Fitting an antibody to a plant RNase H domain

An aspartate sits in a loop between a lysine and a tryptophan, an acidic spot on a surface rich in basic and hydrophobic side chains. That surface belongs to our target, the RNase H type-1 domain of the putative ribonuclease H protein At1g65750 from Arabidopsis thaliana.

The target sequence: CVGWVKVNTDGASRGNPGLASAGGVLRDCTGAWCGGFSLNIGRCSAPQAELWGVYYGLYFAWEKKVPRVELEVDSEVIVGFLKTGISDSHPLSFLVRLCHGFLQKDWLVRIVHVYREANRLADGLANYAFS

The starting binder, an antibody Fv: VH: QVQLVQSGAEVKKPGASVKVSCKASGYTLTDHFTHWVRQAPGQGLEWMGRINTRFGLTKYAPRLQDRVTMTRDTSTSTVYMELSSLRSEDTAVYYCARFNSELPESYWGQGTTVTVSS VL: DVVMTQSPLSLPVTLGQPASISCKSSQSLLSSRGDNLLHWFQQRPGQSPRRLIYKASNRSSGVPDRFSGSGSGTDFTLKISRVEAEDVGVYYCMQAVQFPYTFGQGTRLEIK

This is the structural model for those sequences.
């Protein structure tokens, strides 16, 4: 565990758009729990909720002074937007730009797609915020 | 065993472009930012910019932003810095470097001398 | 741009004696996370630079413990507790709190 952390994030929405939440879990390189979050994010679409989950995952990892982050997301589309960017006219462009602001900080971020089974805790934390 | 090996010296005329390469070995290029720093003869260091090698995202010094482009080729573990519209004041040694504010390691290329003369 | 001012610009030192180099910034280098984003570099004659100190006080890998950094906000100091012949060169501070990153003008350390 040489200075890196896995961050699993997810967003949930009751409707698309609807009441939305974001959740995530941070674990060190040994798999040990380093923290988590579960947040109400107001009303937005499901893809917006997922991007807010990514944003807060990066935010909390940055606040913990983590030098290396593996961000794991269960949406190939969201991973694609984060890796390649999207046009300025796309409805999600603002959120993608916010996330890219974290990618330009003095740390390293890897973004990978994971299947939903590997992301269950983040999904659970996102849904917990509705309670 | 980490090494950053740069391309050889270049002599250019004003108005031309130069592209300096920096080949990384002993580490995964996309796990680290790469910086470019230059040093004019007899002068101090000037930070030119850096590239997030995983995403290709760049930050450039504003006074060079219109003329500098940094790219990478992950399949060859190589970072490139291209400076266009060269002027005599661009005569310098150009270094690539790997360092991070959060990590203790620091590695530098050997430098590439670029001479701009008419 | 953040202006970095070093003093002295030339520092003759007797072997075995301490050396101290000052670096002052035109604005605070304290980040929102509470770190002072000030780094020190050494460039030996004819060589590439190398980083000695990161975040004001942390030694980079392979840097001898006779090198130390201190300071916060706008005032920073690099100290060498006992100067050796291999320490001859130019020392630069650099801020990384905001773009563009900027270096001080350098301090030339020479053995007398």
């Amino acid at each position: 565990c040489v200075g890196w952390v896995k961050v699993n994030t997810d967003g949930a929405s009751r409707g698309n758009p609807g009441l939305a939440s974001a959740g995530g879990v941070l674990r060190d390189c040994t798999g040990a729990w380093c923290g988590g979050f579960s947040l109400n994010i107001g009303r937005c679409s499901a893809p917006q909720a997922e991007l807010w989950g990514v944003y807060y995952g990066l935010y909390f990892a940055w606040e913990k002074k983590v030098p290396r982050v593996e961000l794991e997301v269960d949406s190939e589309v969201i991973v694609g937007f984060l890796k390649t960017g999207i046009s300025d006219s796309h409805p999600l462009s603002f959120l993608v730009r916010l996330c890219h602001g974290f990618l330009q900080k003095d740390w390293l971020v890897r973004i990978v797609h994971v299947y939903r089974e590997a992301n269950r805790l983040a999904d659970g934390l996102a849904n917990y915020a509705f309670s | 065993q980490v090494q950053l090996v740069q391309s050889g010296a270049e002599v250019k005329k004003p108005g031309a472009s130069v592209k300096v390469s920096c080949k990384a070995s002993g580490y995964t290029l996309t796990d680290h930012f790469t910086h470019w720093v230059r040093q004019a003869p007899g002068q101090g260091l000037e930070w030119m910019g850096r590239i997030n090698t995983r995403f290709g995202l760049t930050k450039y010094a504003p006074r060079l932003q219109d003329r500098v482009t940094m790219t990478r080729d992950t399949s060859t573990s190589t970072v490139y810095m291209e400076l266009s519209s060269l002027r005599s004041e661009d005569t310098a040694v150009y270094y690539c470097a790997r360092f991070n504010s959060e990590l203790p390691e620091s590695y530098w290329g050997q430098g590439t001398t670029v001479t701009v003369s008419s | 741009d953040v202006v970095m001012t070093q003093s002295p610009l030339s520092l003759p030192v007797t072997l075995g004696q301490p050396a101290s180099i000052s670096c002052k910034s035109s604005q605070s280098l304290l980040s929102s996370r509470g770190d002072n984003l000030l780094h020190w570099f050494q460039q030996r004659p004819g060589q590439s630079p190398r980083r000695l100190i990161y975040k004001a006080s942390n030694r980079s890998s392979g840097v001898p413990d006779r090198f130390s950094g201190s300071g916060s906000g706008t005032d920073f100091t690099l100290k060498i507790s006992r100067v050796e012949a291999e320490d001859v060169g130019v020392y630069y501070c650099m801020q990384a709190v905001q773009f563009p990153y900027t270096f001080g003008q350098g301090t030339r350390l020479e053995i007398k």

Every complex described here is a model, and every binding outcome is a prediction drawn from those models. Numbering runs sequentially along each chain.

At the start, the heavy chain covers that aspartate, the target's D106, along with the neighboring helix and strand, while the light chain reaches the target's W62 and K65. Each round alters the best design so far, called the parent sequence, and is judged against it.

What does heavy-chain R54->Y do in CDR-H2? The calculation has no real preference, so the parent sequence stays. Arginine hydrogen-bonds to the target's V109 backbone but lies near the like charge of target R110. Tyrosine removes that pairing and bonds to the target's K83 and I111 backbone instead, apparently an even trade.

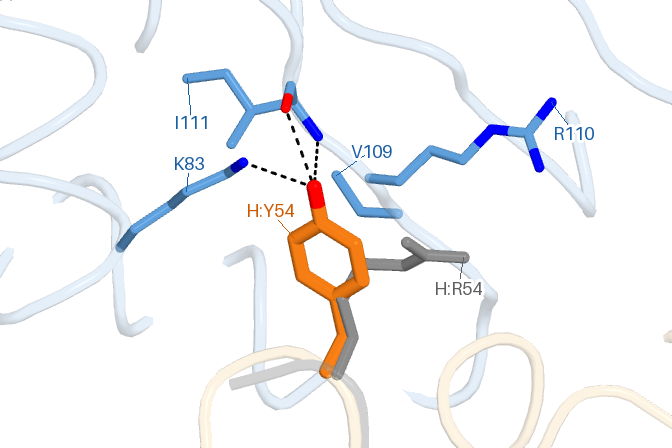
Heavy-chain R54->Y, with the old side chain gray, the new one orange, and target K83, V109, R110 and I111 blue. These views use one predicted model apiece and draw its polar contacts as dashes; the description keeps to bonds found in a majority of the models.

How does heavy-chain N100->T fare in CDR-H3? It is slightly disfavored by the calculation and is dropped. Asparagine both hydrogen-bonds to and rests against target D106. Threonine bonds to that residue's side chain and backbone but loses the packing; its branched shape may fit less comfortably here.

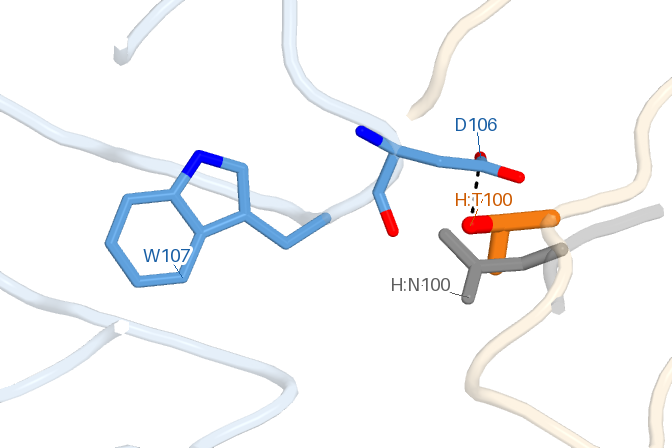
Heavy-chain N100->T beside target D106 and W107.

What about heavy-chain R54->Q? It comes out level and is not kept. Glutamine bonds to the backbone of target V109 and I111 without placing a positive charge near R110. Elsewhere, light-chain D35 loses its salt bridge to target K65, which may offset any benefit.

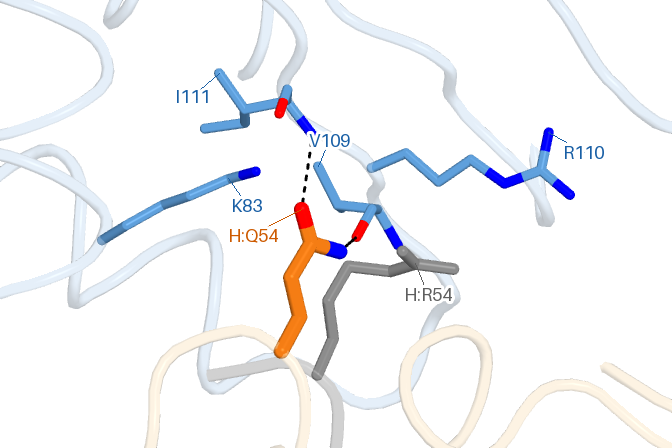
Heavy-chain R54->Q with target K83, V109, R110 and I111.

What follows from heavy-chain F55->V, next door in CDR-H2? The calculation is indifferent, and phenylalanine stays. Its ring lies against the target's K83, L103, V109 and I111, whereas valine reaches only K83. Heavy-chain N52 gains a hydrogen bond to target Q104, but the contacts do not really explain why losing so much hydrophobic packing is tolerated.

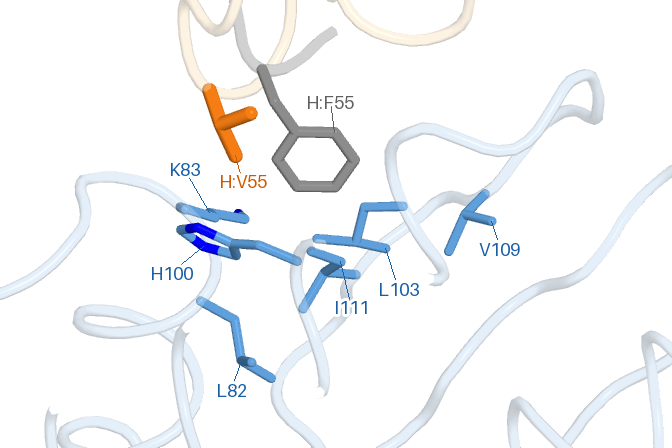
Heavy-chain F55->V among target K83, L103, V109 and I111.

How is light-chain R33->I received in CDR-L1? The calculation strongly disfavors it, and it is discarded. Arginine lies along the target's W62 and K65 and donates a hydrogen bond to the W62 backbone. Isoleucine's side chain cannot make that bond, though this variant's placement is too uncertain to describe its contacts.

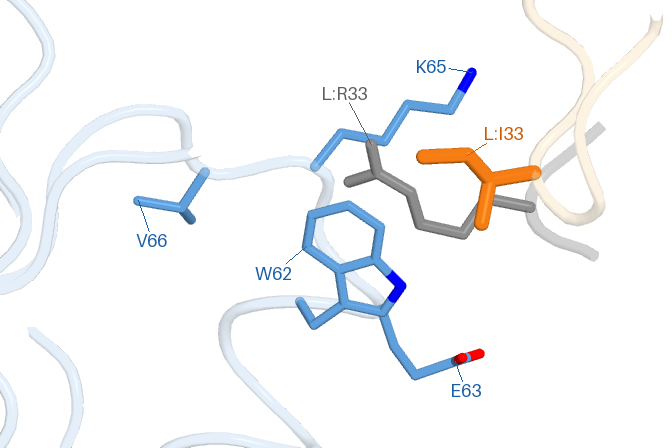
Light-chain R33->I near target W62, E63, K65 and V66.

Does heavy-chain T34->I in CDR-H1 shift the prediction? It is neither favored nor disfavored, so threonine remains. Neither side chain touches the target consistently. Small shifts occur elsewhere, including loss of the salt bridge between heavy-chain D31 and target R110.

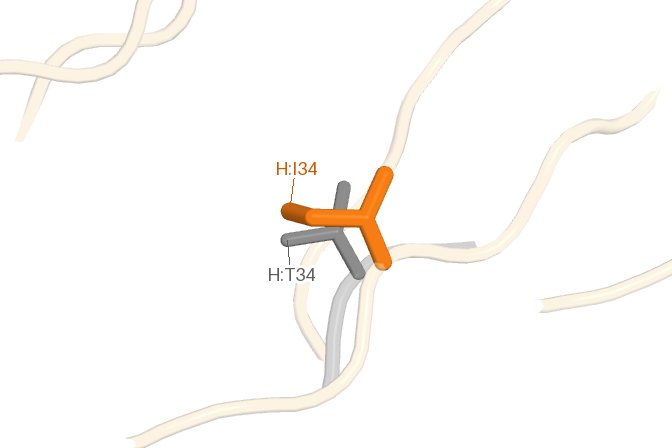
Heavy-chain T34->I, with no target residue close enough to draw.

What happens with heavy-chain N100->R? The result is a tie, and the parent sequence stands. Arginine turns the hydrogen bond with target D106 into a salt bridge and extends to the target's W107 and L108. Meanwhile heavy-chain D31 loses its salt bridge and heavy-chain R54 its backbone bond, so gains and losses may cancel.

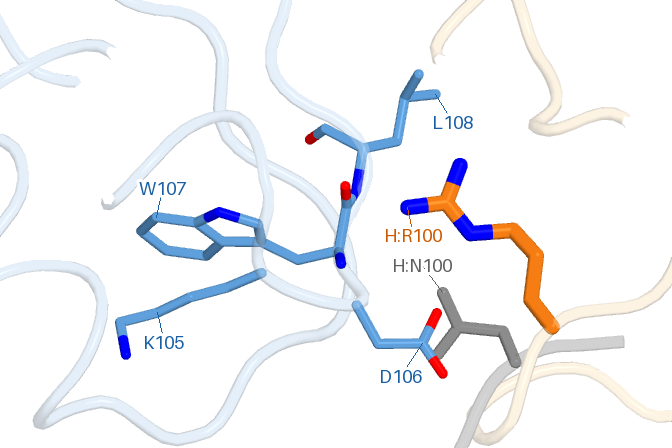
Heavy-chain N100->R alongside target D106, W107 and L108.

Where does heavy-chain H32->W in CDR-H1 lead? It is slightly favored by the calculation and enters the parent sequence. Both rings rest on target L108, and the larger, more hydrophobic indole plausibly covers that leucine better. Heavy-chain E102 slips away from target P67.

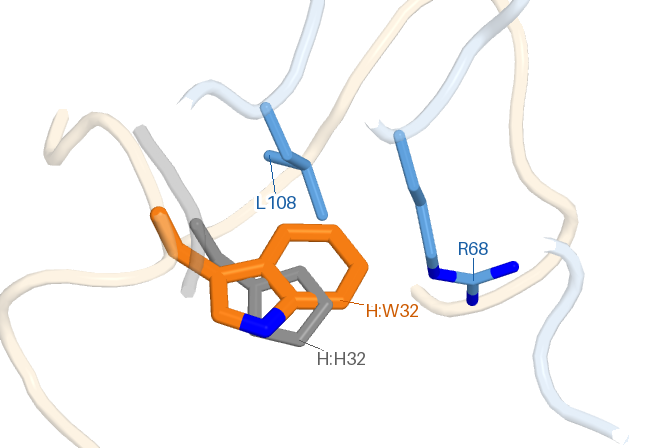
Heavy-chain H32->W next to target R68 and L108.

And heavy-chain R54->E? The calculation favors this replacement, which is carried forward. Glutamate gives up the bond to the target's V109 backbone, bonds to that of I111, and forms a salt bridge with target K83 while still touching R110. Since tyrosine and glutamine also reach I111 without a gain, a negative charge between basic neighbors is a likely contributor.

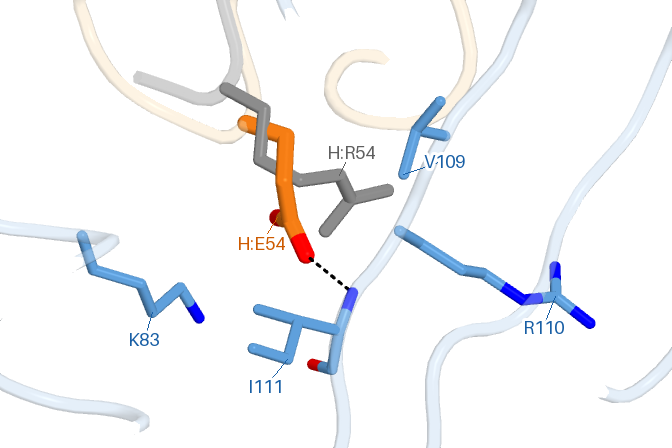
Heavy-chain R54->E amid target K83, V109, R110 and I111.

What if heavy-chain R50->K and E54->Y arrive together in CDR-H2? The pair rates about the same as the parent sequence and is set aside. Lysine preserves arginine's bond to the target's Q104 backbone. Tyrosine keeps the bond to target I111 but exchanges the K83 salt bridge for packing. The effects cannot be separated, but the tie cautions against treating that salt bridge as essential.

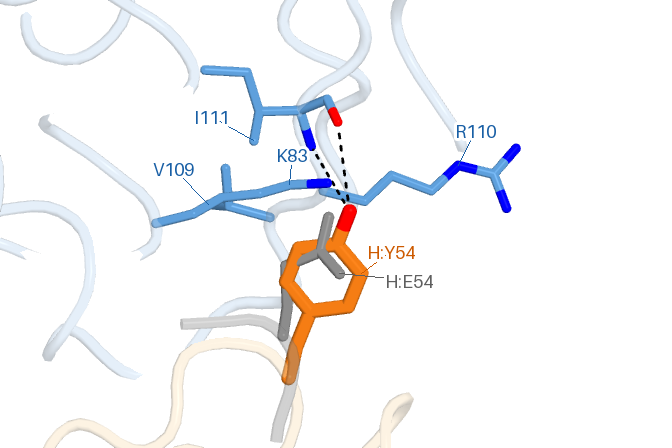
Heavy-chain E54->Y with target K83, V109, R110 and I111.

How does light-chain R33->Y compare? It is heavily disfavored by the calculation, so arginine stays. Tyrosine still lies against the target's W62 and K65, and its backbone still bonds to K65, but the bond to the W62 backbone disappears. Heavy-chain N100 also loses some of its contact with target D106 and L108. Packing alone seems insufficient at this light-chain position.

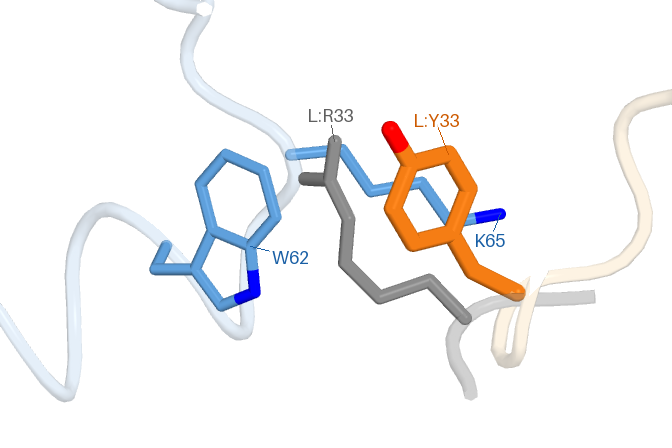
Light-chain R33->Y beside target W62 and K65.

What comes of heavy-chain F33->Q in CDR-H1? The prediction hardly moves, and the replacement is not adopted. In the current parent sequence, phenylalanine leans on the target's Q104 and K105. Glutamine instead hydrogen-bonds to the backbone of target K105 and W107, suggesting that polar contacts can stand in for packing along this loop.

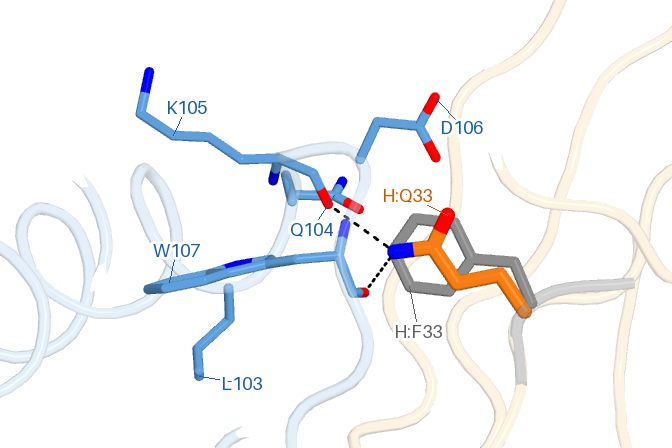
Heavy-chain F33->Q facing target Q104, K105 and W107.

And heavy-chain F33->K at the same spot? This round also ends level, leaving phenylalanine in place. Lysine touches target Q104 and bonds to the target backbone at L103, K105 and W107, while heavy-chain F55 loses contact with target V109. The cost of stripping water from a polar side chain may absorb what those bonds provide.

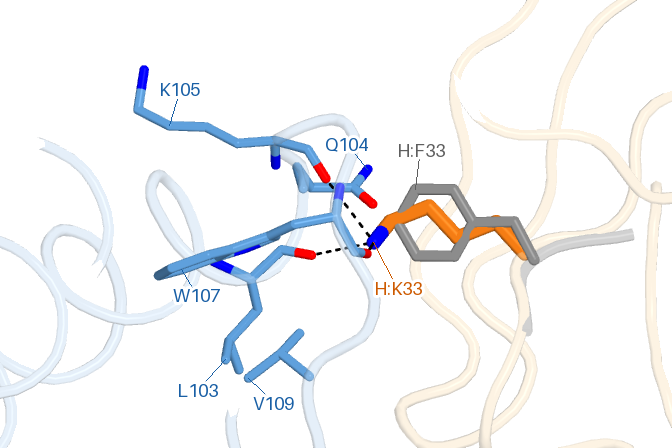
Heavy-chain F33->K near target L103, Q104, K105 and W107.

What is the effect of heavy-chain N100->S? The calculation leans neither way, and asparagine is retained. Serine keeps a hydrogen bond to the target's D106 side chain but gives up the backbone bond and the packing on target D106 and L108. A small polar partner appears adequate here.

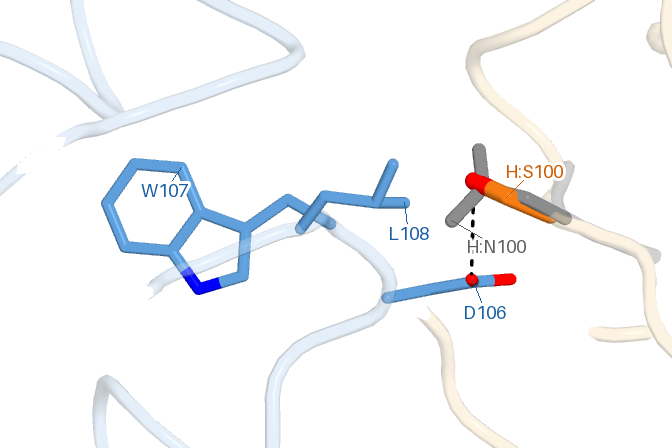
Heavy-chain N100->S with target D106, W107 and L108.

How do heavy-chain T34->I and light-chain Y101->W, in CDR-L3, fare together? The combination is favored by the calculation, and both join the parent sequence. The old tyrosine only grazes target D106, and neither new residue holds a consistent target contact, so the contacts leave the gain unexplained. T34->I alone was neutral in an earlier parent sequence, which points toward the tryptophan or the pairing, perhaps through support of the loops.

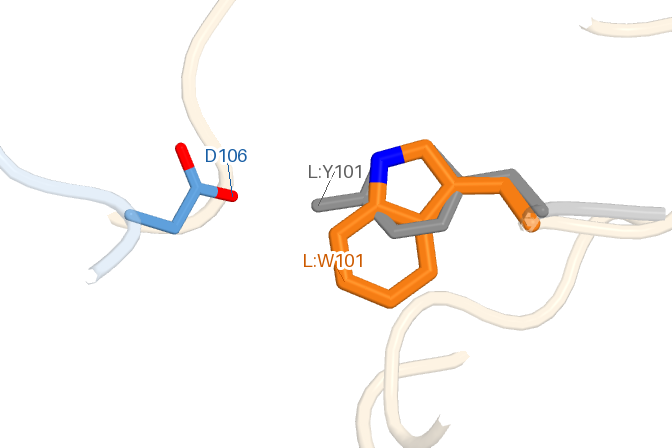
Light-chain Y101->W with target D106.

What does light-chain R33->M bring? The calculation disfavors it by a wide margin, and it is dropped. Methionine keeps the contacts with target K65 but shifts from the target's W62 to E63, losing the W62 backbone bond. The salt bridge from light-chain D35 to target K65 goes too. Length and flexibility seem a poor substitute for arginine's charged, hydrogen-bonding tip.

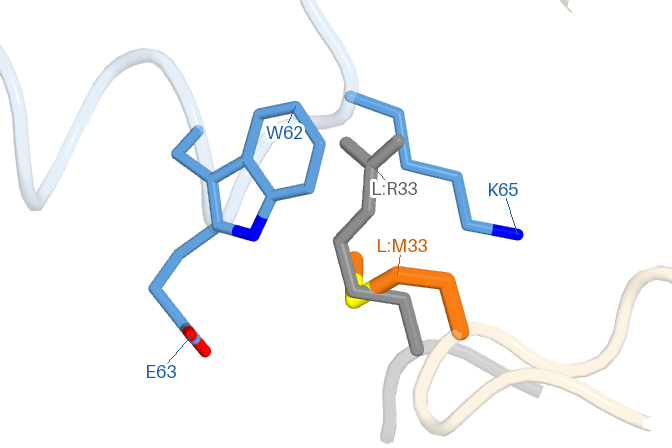
Light-chain R33->M among target W62, E63 and K65.

How does heavy-chain S101->N play out in CDR-H3? It is disfavored by the calculation, so serine stays. Asparagine retains serine's hydrogen bonds to target D106 and adds packing there. However, light-chain R33 loses its bond to target W62, and light-chain D35 its salt bridge to target K65. The extra bulk may nudge the light chain out of position.

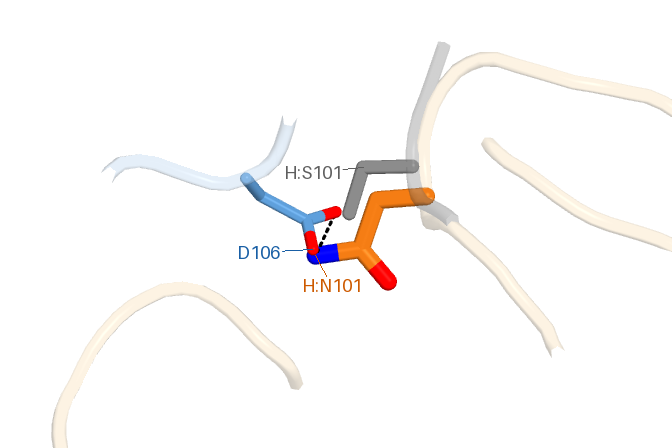
Heavy-chain S101->N beside target D106.

What about heavy-chain R50->W? The calculation favors it slightly, and it is kept. Arginine's hydrogen bond to the target's Q104 backbone gives way to an indole lying across target Q104, K105 and D106. A broad ring may suit this stretch a little better than a slender, charged side chain.

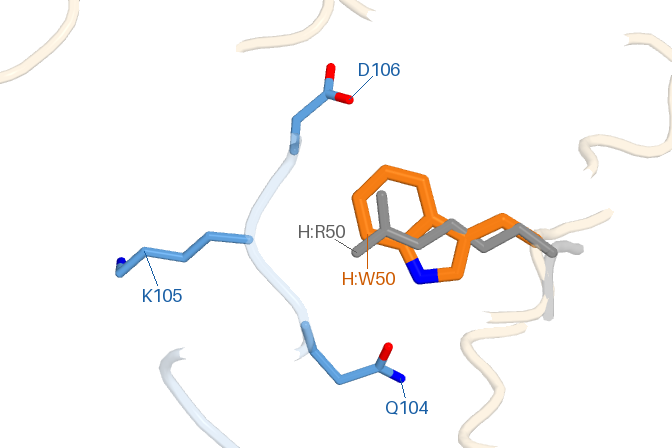
Heavy-chain R50->W against target Q104, K105 and D106.

What happens when heavy-chain N52->S and K59->E are combined in CDR-H2? The pair is disfavored by the calculation and is not carried forward. Serine loses asparagine's bond to the target's L103 backbone, and heavy-chain L57 also parts from that leucine. Heavy-chain position 59 only brushes target Q104 with either charge. The lost contacts are a plausible cause, but neither replacement is tested alone.

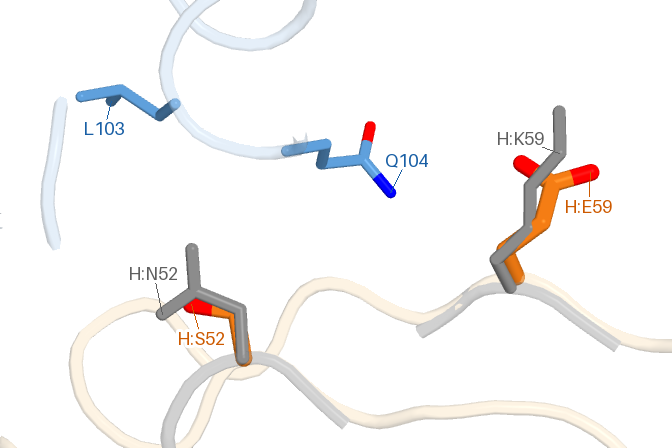
Heavy-chain N52->S and K59->E near target L103 and Q104.

The best design overall carries heavy-chain H32->W, T34->I, R50->W and R54->E, plus light-chain Y101->W. The calculation strongly favors it over the starting antibody, and its interface is modeled with confidence.

Its sequence: VH: QVQLVQSGAEVKKPGASVKVSCKASGYTLTDWFIHWVRQAPGQGLEWMGWINTEFGLTKYAPRLQDRVTMTRDTSTSTVYMELSSLRSEDTAVYYCARFNSELPESYWGQGTTVTVSS VL: DVVMTQSPLSLPVTLGQPASISCKSSQSLLSSRGDNLLHWFQQRPGQSPRRLIYKASNRSSGVPDRFSGSGSGTDFTLKISRVEAEDVGVYYCMQAVQFPWTFGQGTRLEIK

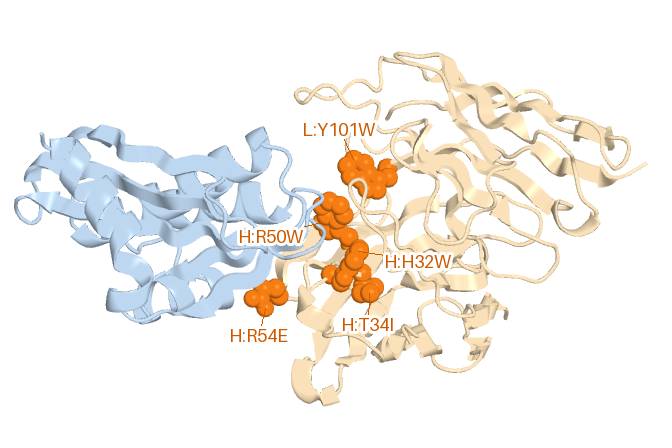
The whole final complex, with the target pale blue, the binder pale orange, and side chains that differ from the start as orange spheres.

So what does this target want? Most clearly, the predictions favor arginine at light-chain 33, lying along the target's W62 and K65 and bonding to the W62 backbone. Beside it, light-chain D35 pairs with target K65. Around target D106, they favor compact hydrogen-bonding partners: serine at heavy-chain 101 and asparagine at heavy-chain 100, where serine and even arginine are tolerated.

Acidic residues face the target's K83 and R110, with glutamate favored over arginine at heavy-chain 54 and aspartate retained at heavy-chain 31. Tryptophans at heavy-chain 32 and 50 earn small predicted gains on target L108 and the Q104 to D106 stretch. Heavy-chain N52, F55 and L57 gather around target L103, although heavy-chain 55 accepts valine, just as heavy-chain 33 accepts glutamine or lysine. Heavy-chain I34 and light-chain W101 are favored together without steady target contact.

The predictions argue against hydrophobic or aromatic replacements at light-chain 33, asparagine at heavy-chain 101, the heavy-chain S52 and E59 pair and, mildly, threonine at heavy-chain 100. They also give little reward for extra local contacts when established ones are lost elsewhere in the interface.